The target was a flavodoxin-like domain-containing protein from Actinomycetes.

Target sequence: MTRQSPADGPAVLLVYFSRPGENYREGGRRDLDVGNTTRLAQMIAGRIDCDRYEIVAADPYPDAYDATVERNRREQEDGARPEIVGELPDLSVYDAVLIGSPVWNTRAPMIIRTFLDRTDALAGMTVHPFLTYAVGEGSVVDDYVRLCPDADVRDGLAVRGEEVDDRGDAVDGWLRGNGLL

Starting minibinder sequence: MPTKVSDLTPNEKLVFLEALVDYRKRNGLSTEGIKLEDVPENDPAFQEFLRILKKDPGLAYGI

Predicted structure:
Amino acid sequence: MTRQSPADGPAVLLVYFSRPGENYREGGRRDLDVGNTTRLAQMIAGRIDCDRYEIVAADPYPDAYDATVERNRREQEDGARPEIVGELPDLSVYDAVLIGSPVWNTRAPMIIRTFLDRTDALAGMTVHPFLTYAVGEGSVVDDYVRLCPDADVRDGLAVRGEEVDDRGDAVDGWLRGNGLL
Amino acid sequence: MPTKVSDLTPNEKLVFLEALVDYRKRNGLSTEGIKLEDVPENDPAFQEFLRILKKDPGLAYGI
């Protein structure tokens, strides 16, 4: 079905990777039924007209925090490109993409690079990163600038994962600031 | 257990820098010109980082 051209805004794809299960929170670790990045993506999708695509790892990340830390350490060290389930959407029909992930050890999870490698269609697109973090937002936006040199990478939204449900005003401000809301 | 910023491993320094920037933003403080070597032992962001690192060493990798 062809997406009708919006009268006032760009055609937008909302892309995200998220990990439920044991996540760090101040004071301990909590087992999440829904990952923090998914909750942030849901807030965004509730505010704007967009298509949605969830990046799903073919080899699921473990629920356990320490096992995920160790796997991510190896993936970052090896420059891994973890496999994504299924086919990517056709990005050529969009003007902008929002790309969401947690921040893992100062970077986006390496599966985001799998997504970026499998689409060479970001040239001429506007890219809006959004991040959930335990500690800080890291170098993720700078990495997008370097990895997507032909895209217009904008300032991203970064939210502490345990605070996502309380940050609706930050989401609104970010979307309005980028002409998406 | 580290007692000053120079005692941190290289990865711990990277993660601490992100925590320090977050702390300063949340408290309305400048995030420009940060040099980790200038952060005193009693810096509140550093002390909180050490407290959490002692409780959960996995924090050094920031998942």
């Amino acid at each position: 079905m062809t997406r009708q051209s919006p009268a006032d805004g760009p055609a937008v794809l909302l892309v995200y990777f998220s990990r439920p299960g044991e996540n760090y929170r101040e004071g301990g670790r909590r087992d999440l039924d829904v990952g923090n990045t998914t909750r942030l993506a849901q807030m965004i999708a509730g505010r704007i007209d967009c298509d949605r695509y969830e990046i799903v790892a073919a080899d699921p990340y473990p629920d356990a925090y320490d096992a995920t830390v160790e796997r991510n350490r190896r993936e970052q060290e090896d420059g891994a490109r973890p496999e994504i389930v299924g086919e990517l959407p056709d990005l050529s029909v969009y003007d902008a993409v929002l790309i969401g992930s947690p921040v893992w050890n100062t970077r986006a999870p390496m599966i985001i690079r799998t997504f970026l490698d499998r689409t060479d269609a970001l040239a001429g697109m506007t890219v809006h990163p959004f991040l959930t973090y335990a500690v800080g937002e890291g170098s993720v936006v700078d990495d997008y600038v370097r990895l997507c040199p032909d895209a217009d990478v904008r300032d991203g939204l970064a939210v502490r994962g345990e605070e996502v449900d309380d940050r609706g005003d930050a989401v609104d401000g970010w979307l309005r600031g980028n002409g998406l809301l | 257990m580290p007692t000053k910023v120079s005692d941190l491993t290289p990865n711990e320094k990277l993660v601490f820098l992100e925590a320090l920037v977050d702390y300063r933003k949340r408290n309305g403080l400048s995030t420009e010109g940060i040099k980790l070597e200038d952060v005193p032992e009693n810096d509140p962001a550093f002390q909180e980082f050490l407290r959490i690192l002692k409780k959960d060493p996995g924090l050094a990798y920031g998942i």

All structures and binding effects described here were computed rather than measured.

In the predictions, Y61F appeared to compromise binding relative to the starting design, which served as the reference until a candidate improved on it. Binder Y61 had rested against target V69, R73 and N105, with a backbone hydrogen bond to N105. Removing its hydroxyl left no reliable pose, which those contacts did not explain.

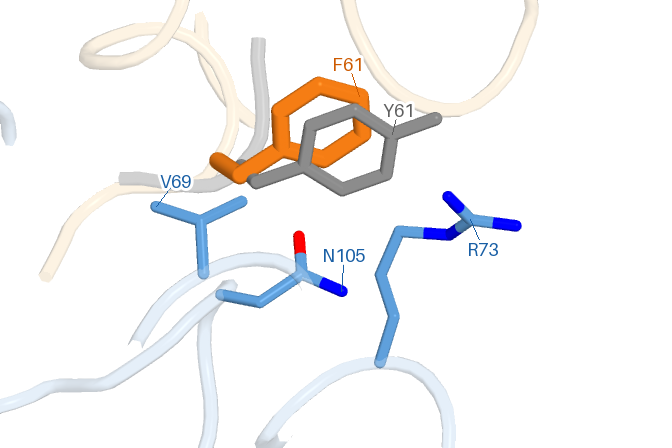
Y61F is shown with the old side chain in gray, the new one in orange, and target V69, R73 and N105 in blue. Here and below, any dashes link polar atoms that lie close in one sampled model; the text goes by what most predictions agree on, which may be fewer bonds.

When L14A, R26K and Y61H were put into the binder, predicted affinity fell. L14 had only grazed target T106, whereas R26 had formed a salt bridge with target E163. The candidate could not be placed confidently, and no single mutation could be blamed.

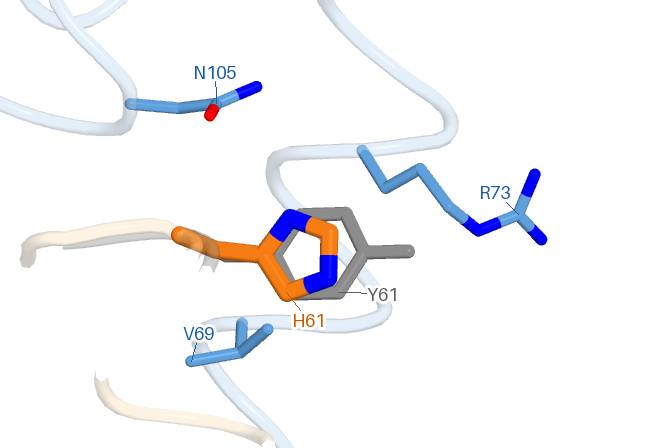
Y61H is shown with target V69, R73 and N105.

Introduced together, L14S, E18Q and I63Q gave a severely compromised predicted affinity. I63 had nestled among target Y65, V69, N72 and W104, a largely hydrophobic site that may suit a polar amide poorly. The pose was uncertain, however, and the mutations were not separated.

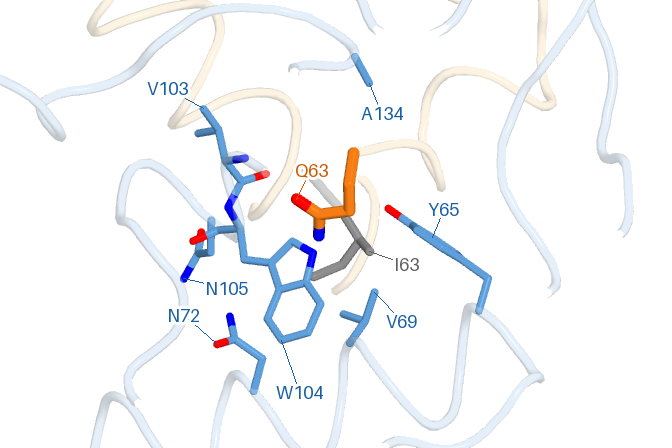
I63Q is shown with target Y65, V69, N72 and W104.

The binder bearing E18L, D22I and A60K was predicted to engage the target less tightly than the reference. D22 had made a hydrogen bond to target Y133 and a salt bridge to R160, neither of which an isoleucine side chain can form. That loss may have contributed, although no dependable pose emerged.

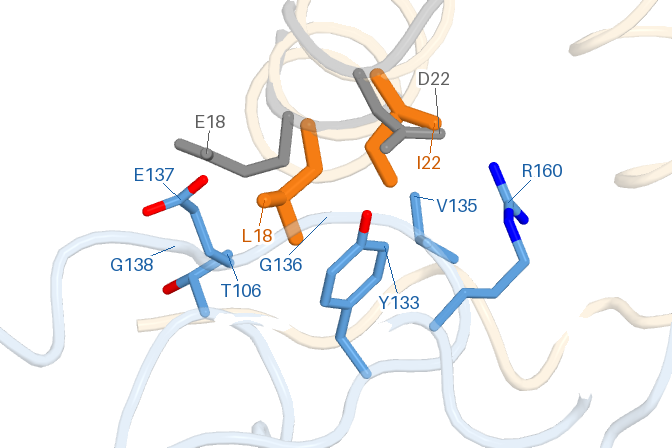
E18L and D22I are overlaid on the reference pose beside target Y133, G136, G138 and R160.

With I63M, the computed outcome for binding was essentially no change. Methionine kept the packing against target Y65, V69, N72 and W104 and also reached T68, while the backbone hydrogen bond to Y65 disappeared. The site seemed to accept another hydrophobic shape.

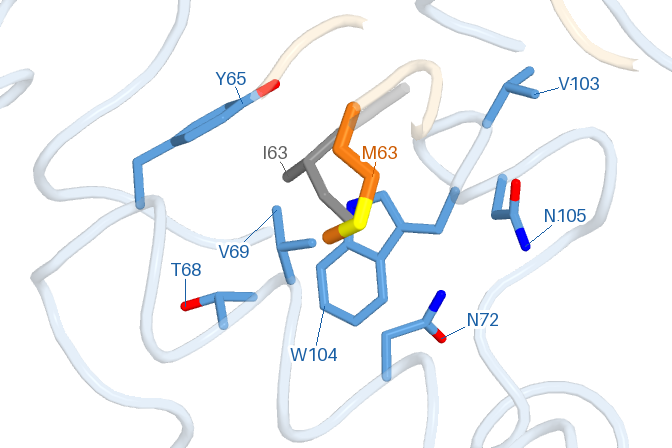
I63M is shown with target Y65, T68, V69 and W104.

The E18A mutation greatly enhanced predicted affinity, and this candidate became the reference. Glutamate had lain against target G136 and G138, hydrogen bonding to the G138 backbone; alanine touched only G136. A gain despite that lost bond suggested that a small, neutral residue suited this glycine-rich loop, perhaps by avoiding crowding and a negative charge near target E137.

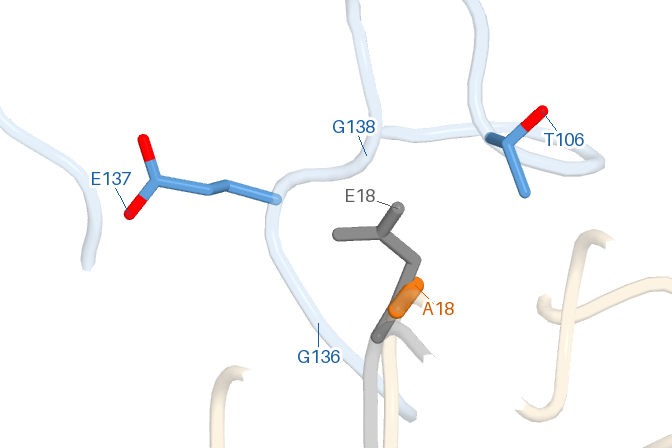
E18A is shown with target G136, E137 and G138.

In the modelling, G58D appeared to be neutral. Where glycine had made little contact, aspartate leaned on target Y65 and formed a salt bridge with R29. It also approached the acidic target D66, and that repulsion may have cancelled the gain.

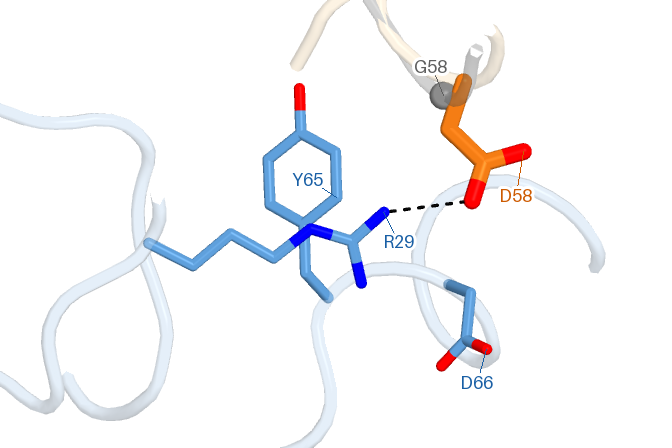
G58D is shown with target R29, Y65 and D66.

When I63F was put into the binder, predicted affinity held. Like methionine, phenylalanine contacted target Y65, T68, V69, N72 and W104 without the backbone hydrogen bond to Y65. The site apparently accommodated a ring but did not reward it.

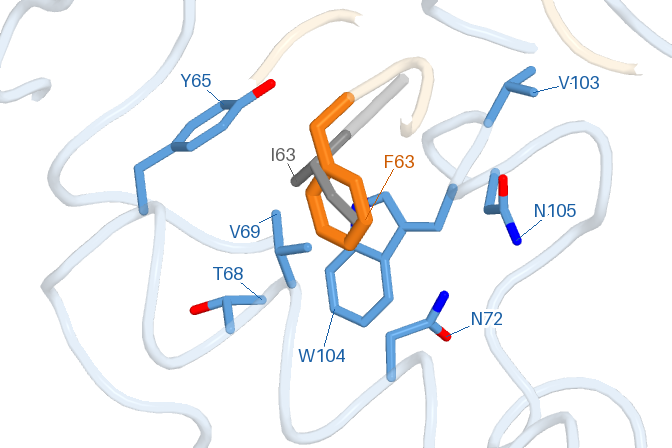
I63F is shown with target Y65, V69, N72 and W104.

Introduced into the binder's third helix, L59A gave an improved predicted affinity and was carried forward. Leucine had touched target Y24 and V135, while alanine retained only Y24. Reduced contact did not explain the gain, although leucine's particular shape may have fitted awkwardly.

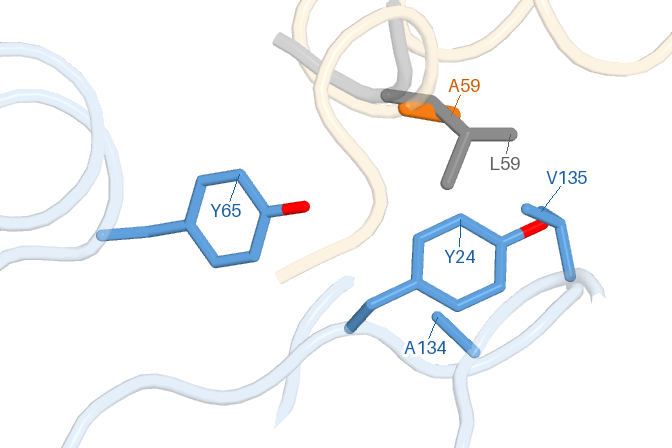
L59A is shown with target Y24 and V135.

The binder bearing N11S was predicted to engage the target far less tightly than the reference. N11, in the first helix, had hydrogen bonded to target N105, which the shorter serine scarcely reached. This single mutation pointed to that bond as an important anchor.

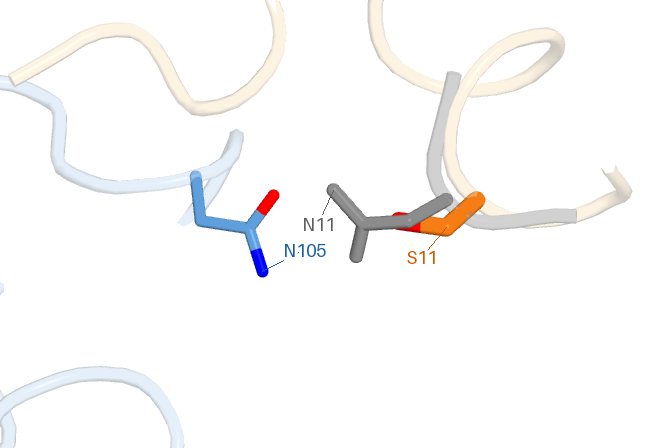
N11S is shown with target N105.

With G58L, computed binding was about the same. Leucine contacted target D66, but glycine's backbone hydrogen bond to target Y65 was lost, as was the one between binder G62 and target N105. Added packing may have balanced those losses.

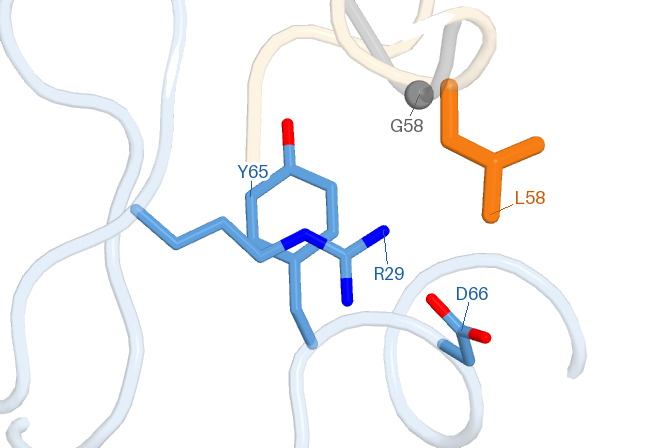
G58L is shown with target R29, Y65 and D66.

The I52M mutation was roughly neutral with respect to predicted affinity. This second-helix residue exchanged contact with target Y24 for contact with V135, and binder G62 again lost its backbone bond to target N105. The rearrangement apparently brought no net advantage.

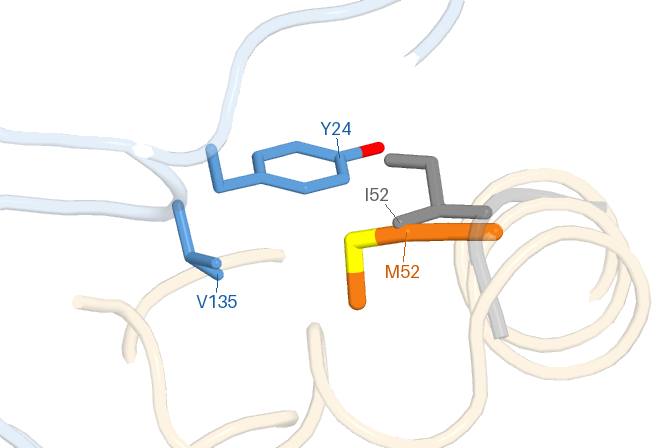
I52M is shown with target Y24 and V135.

In the predictions, K25R, D56L and A59I together appeared to boost binding, and all three entered the reference. R25 preserved the salt bridge to target E137. L56, in a binder loop, gave up a salt bridge to target R29 but spread across Y24, G28, R29 and Y65, while I59 touched target V135 as well as Y24. Elsewhere, binder R26 regained a salt bridge to target E163 that had been lost with E18A. Broader nonpolar packing was a plausible cause, but no mutation could be credited alone.

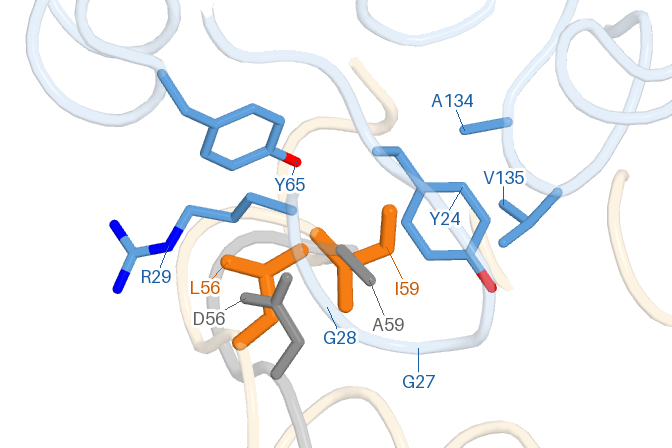
D56L and A59I are shown with target Y24, G28, R29, Y65 and V135.

When A18K, R26M and I52R were put into the binder, predicted affinity fell sharply. No trustworthy pose was obtained. Judging from the reference, lysine may have crowded target G136, methionine could not form the salt bridge to E163, and arginine put a charge where isoleucine had met target Y24 and G27.

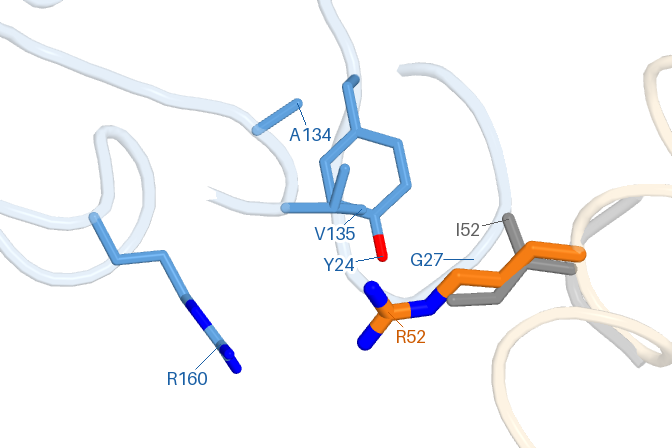
I52R is overlaid on the reference pose beside target Y24, G27 and V135.

Introduced into the updated reference, I52M gave a compromised predicted affinity. Methionine kept target Y24 but traded G27 for V135. Binder L56 also lost contact with target G28, and binder R26 with target R160 and E163. Because I52M had earlier been neutral, its cost probably depended on the surrounding binder residues.

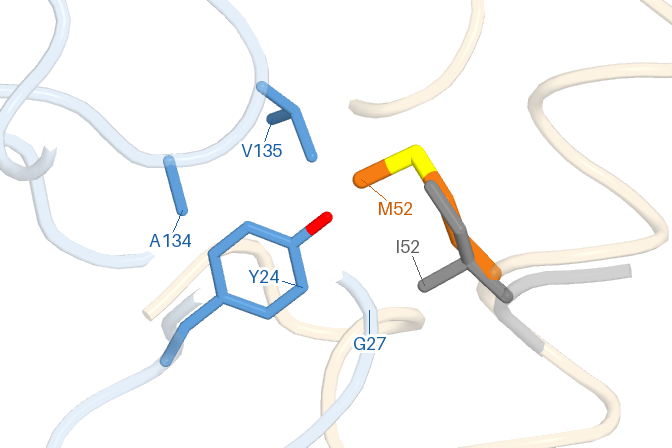
I52M is shown with target Y24, G27 and V135.

The binder bearing R25E, G58P and Y61H was predicted to engage the target far less tightly than the reference. E25 replaced the salt bridge to target E137 with a pairing of like charges. P58 gained contact with target Y65 and V69 but may have strained its helix, while H61 kept the backbone bond to target N105 without packing against it. Repulsion was a likely contributor, though it was not isolated.

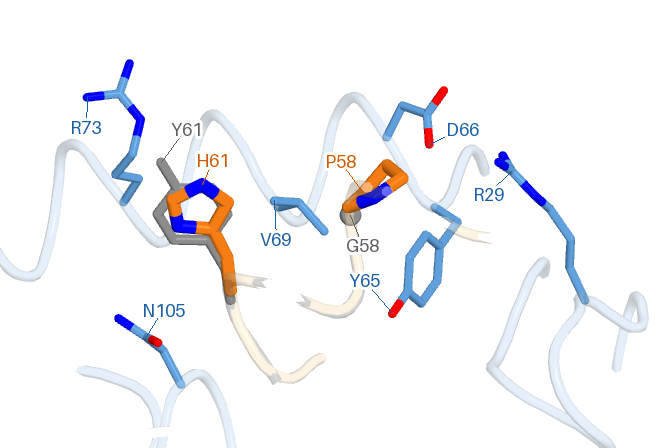
Y61H and G58P are shown with target Y65, V69, R73 and N105.

With I63E, the computed outcome for binding was a steep decline. The pose shifted, and the binder's terminal residue left the site around target Y65 and W104 for target S18, R19, N23, N36 and P102. The hydrophobic site presumably disfavored a carboxylate, and the new hydrogen bonds apparently did not compensate.

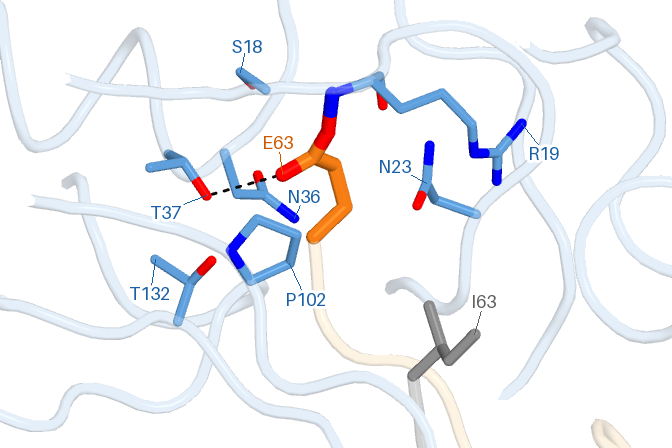
I63E is shown near target S18, R19, N23 and P102, with the old binder overlaid on the new pose.

The A19G, K55G and L56E mutations greatly reduced predicted affinity. The glycines largely gave up the contacts of A19 with target V135 and of K55 with target G27, and may have loosened their helices. E56 formed a salt bridge with target R29 but sat near the like-charged D66. Their individual contributions remained unresolved.

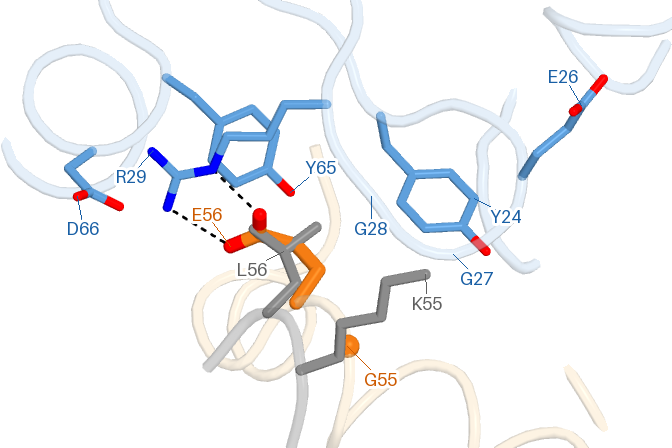
L56E and K55G are shown with target Y24, G27, R29 and D66.

The best design overall carried E18A, K25R, D56L and L59I, the last by way of alanine. It was predicted to bind far better than the starting design, with a confidently modelled interface.

Final sequence: MPTKVSDLTPNEKLVFLAALVDYRRRNGLSTEGIKLEDVPENDPAFQEFLRILKKLPGIAYGI

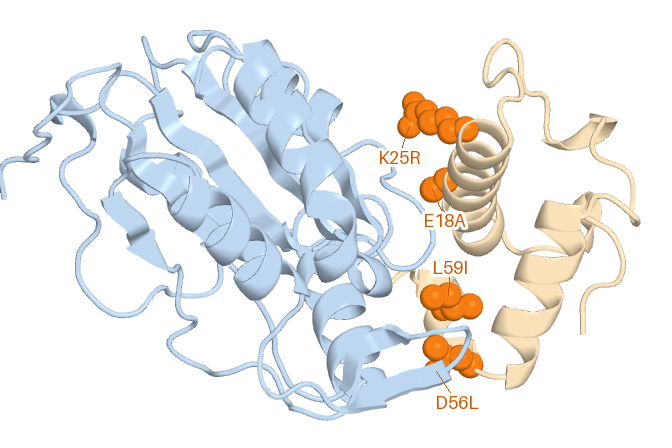
The final complex is shown with the target in pale blue, the binder in pale orange, and side chains that differ from the start as orange spheres.

Along the binder's first helix, the predictions favored asparagine at 11 to hydrogen bond with target N105 and a small alanine at 18 against target G136, both supported by single mutations. The best design also set A19 against target V135 and matched charges, pairing binder D22, R25 and R26 with target R160, E137 and E163, respectively.

Toward the C terminus, the predictions favored aliphatic residues at 52, 56 and 59 around target Y24, although L56 and I59 were assessed only in combination and alanine outperformed leucine at 59. They also favored tyrosine at 61, whose backbone joined that of G62 in bonding to target N105, and a hydrophobic residue at 63 against target Y65, V69 and W104, where isoleucine, methionine and phenylalanine were comparable. Aspartate or leucine at 58 added nothing.

The predictions argued most clearly against shortening N11, removing the Y61 hydroxyl, placing an acid at 63, and using methionine at 52 in the final background. Less directly, the combined mutations argued against long side chains at 18, an acid at 25, and glycines at 19 and 55.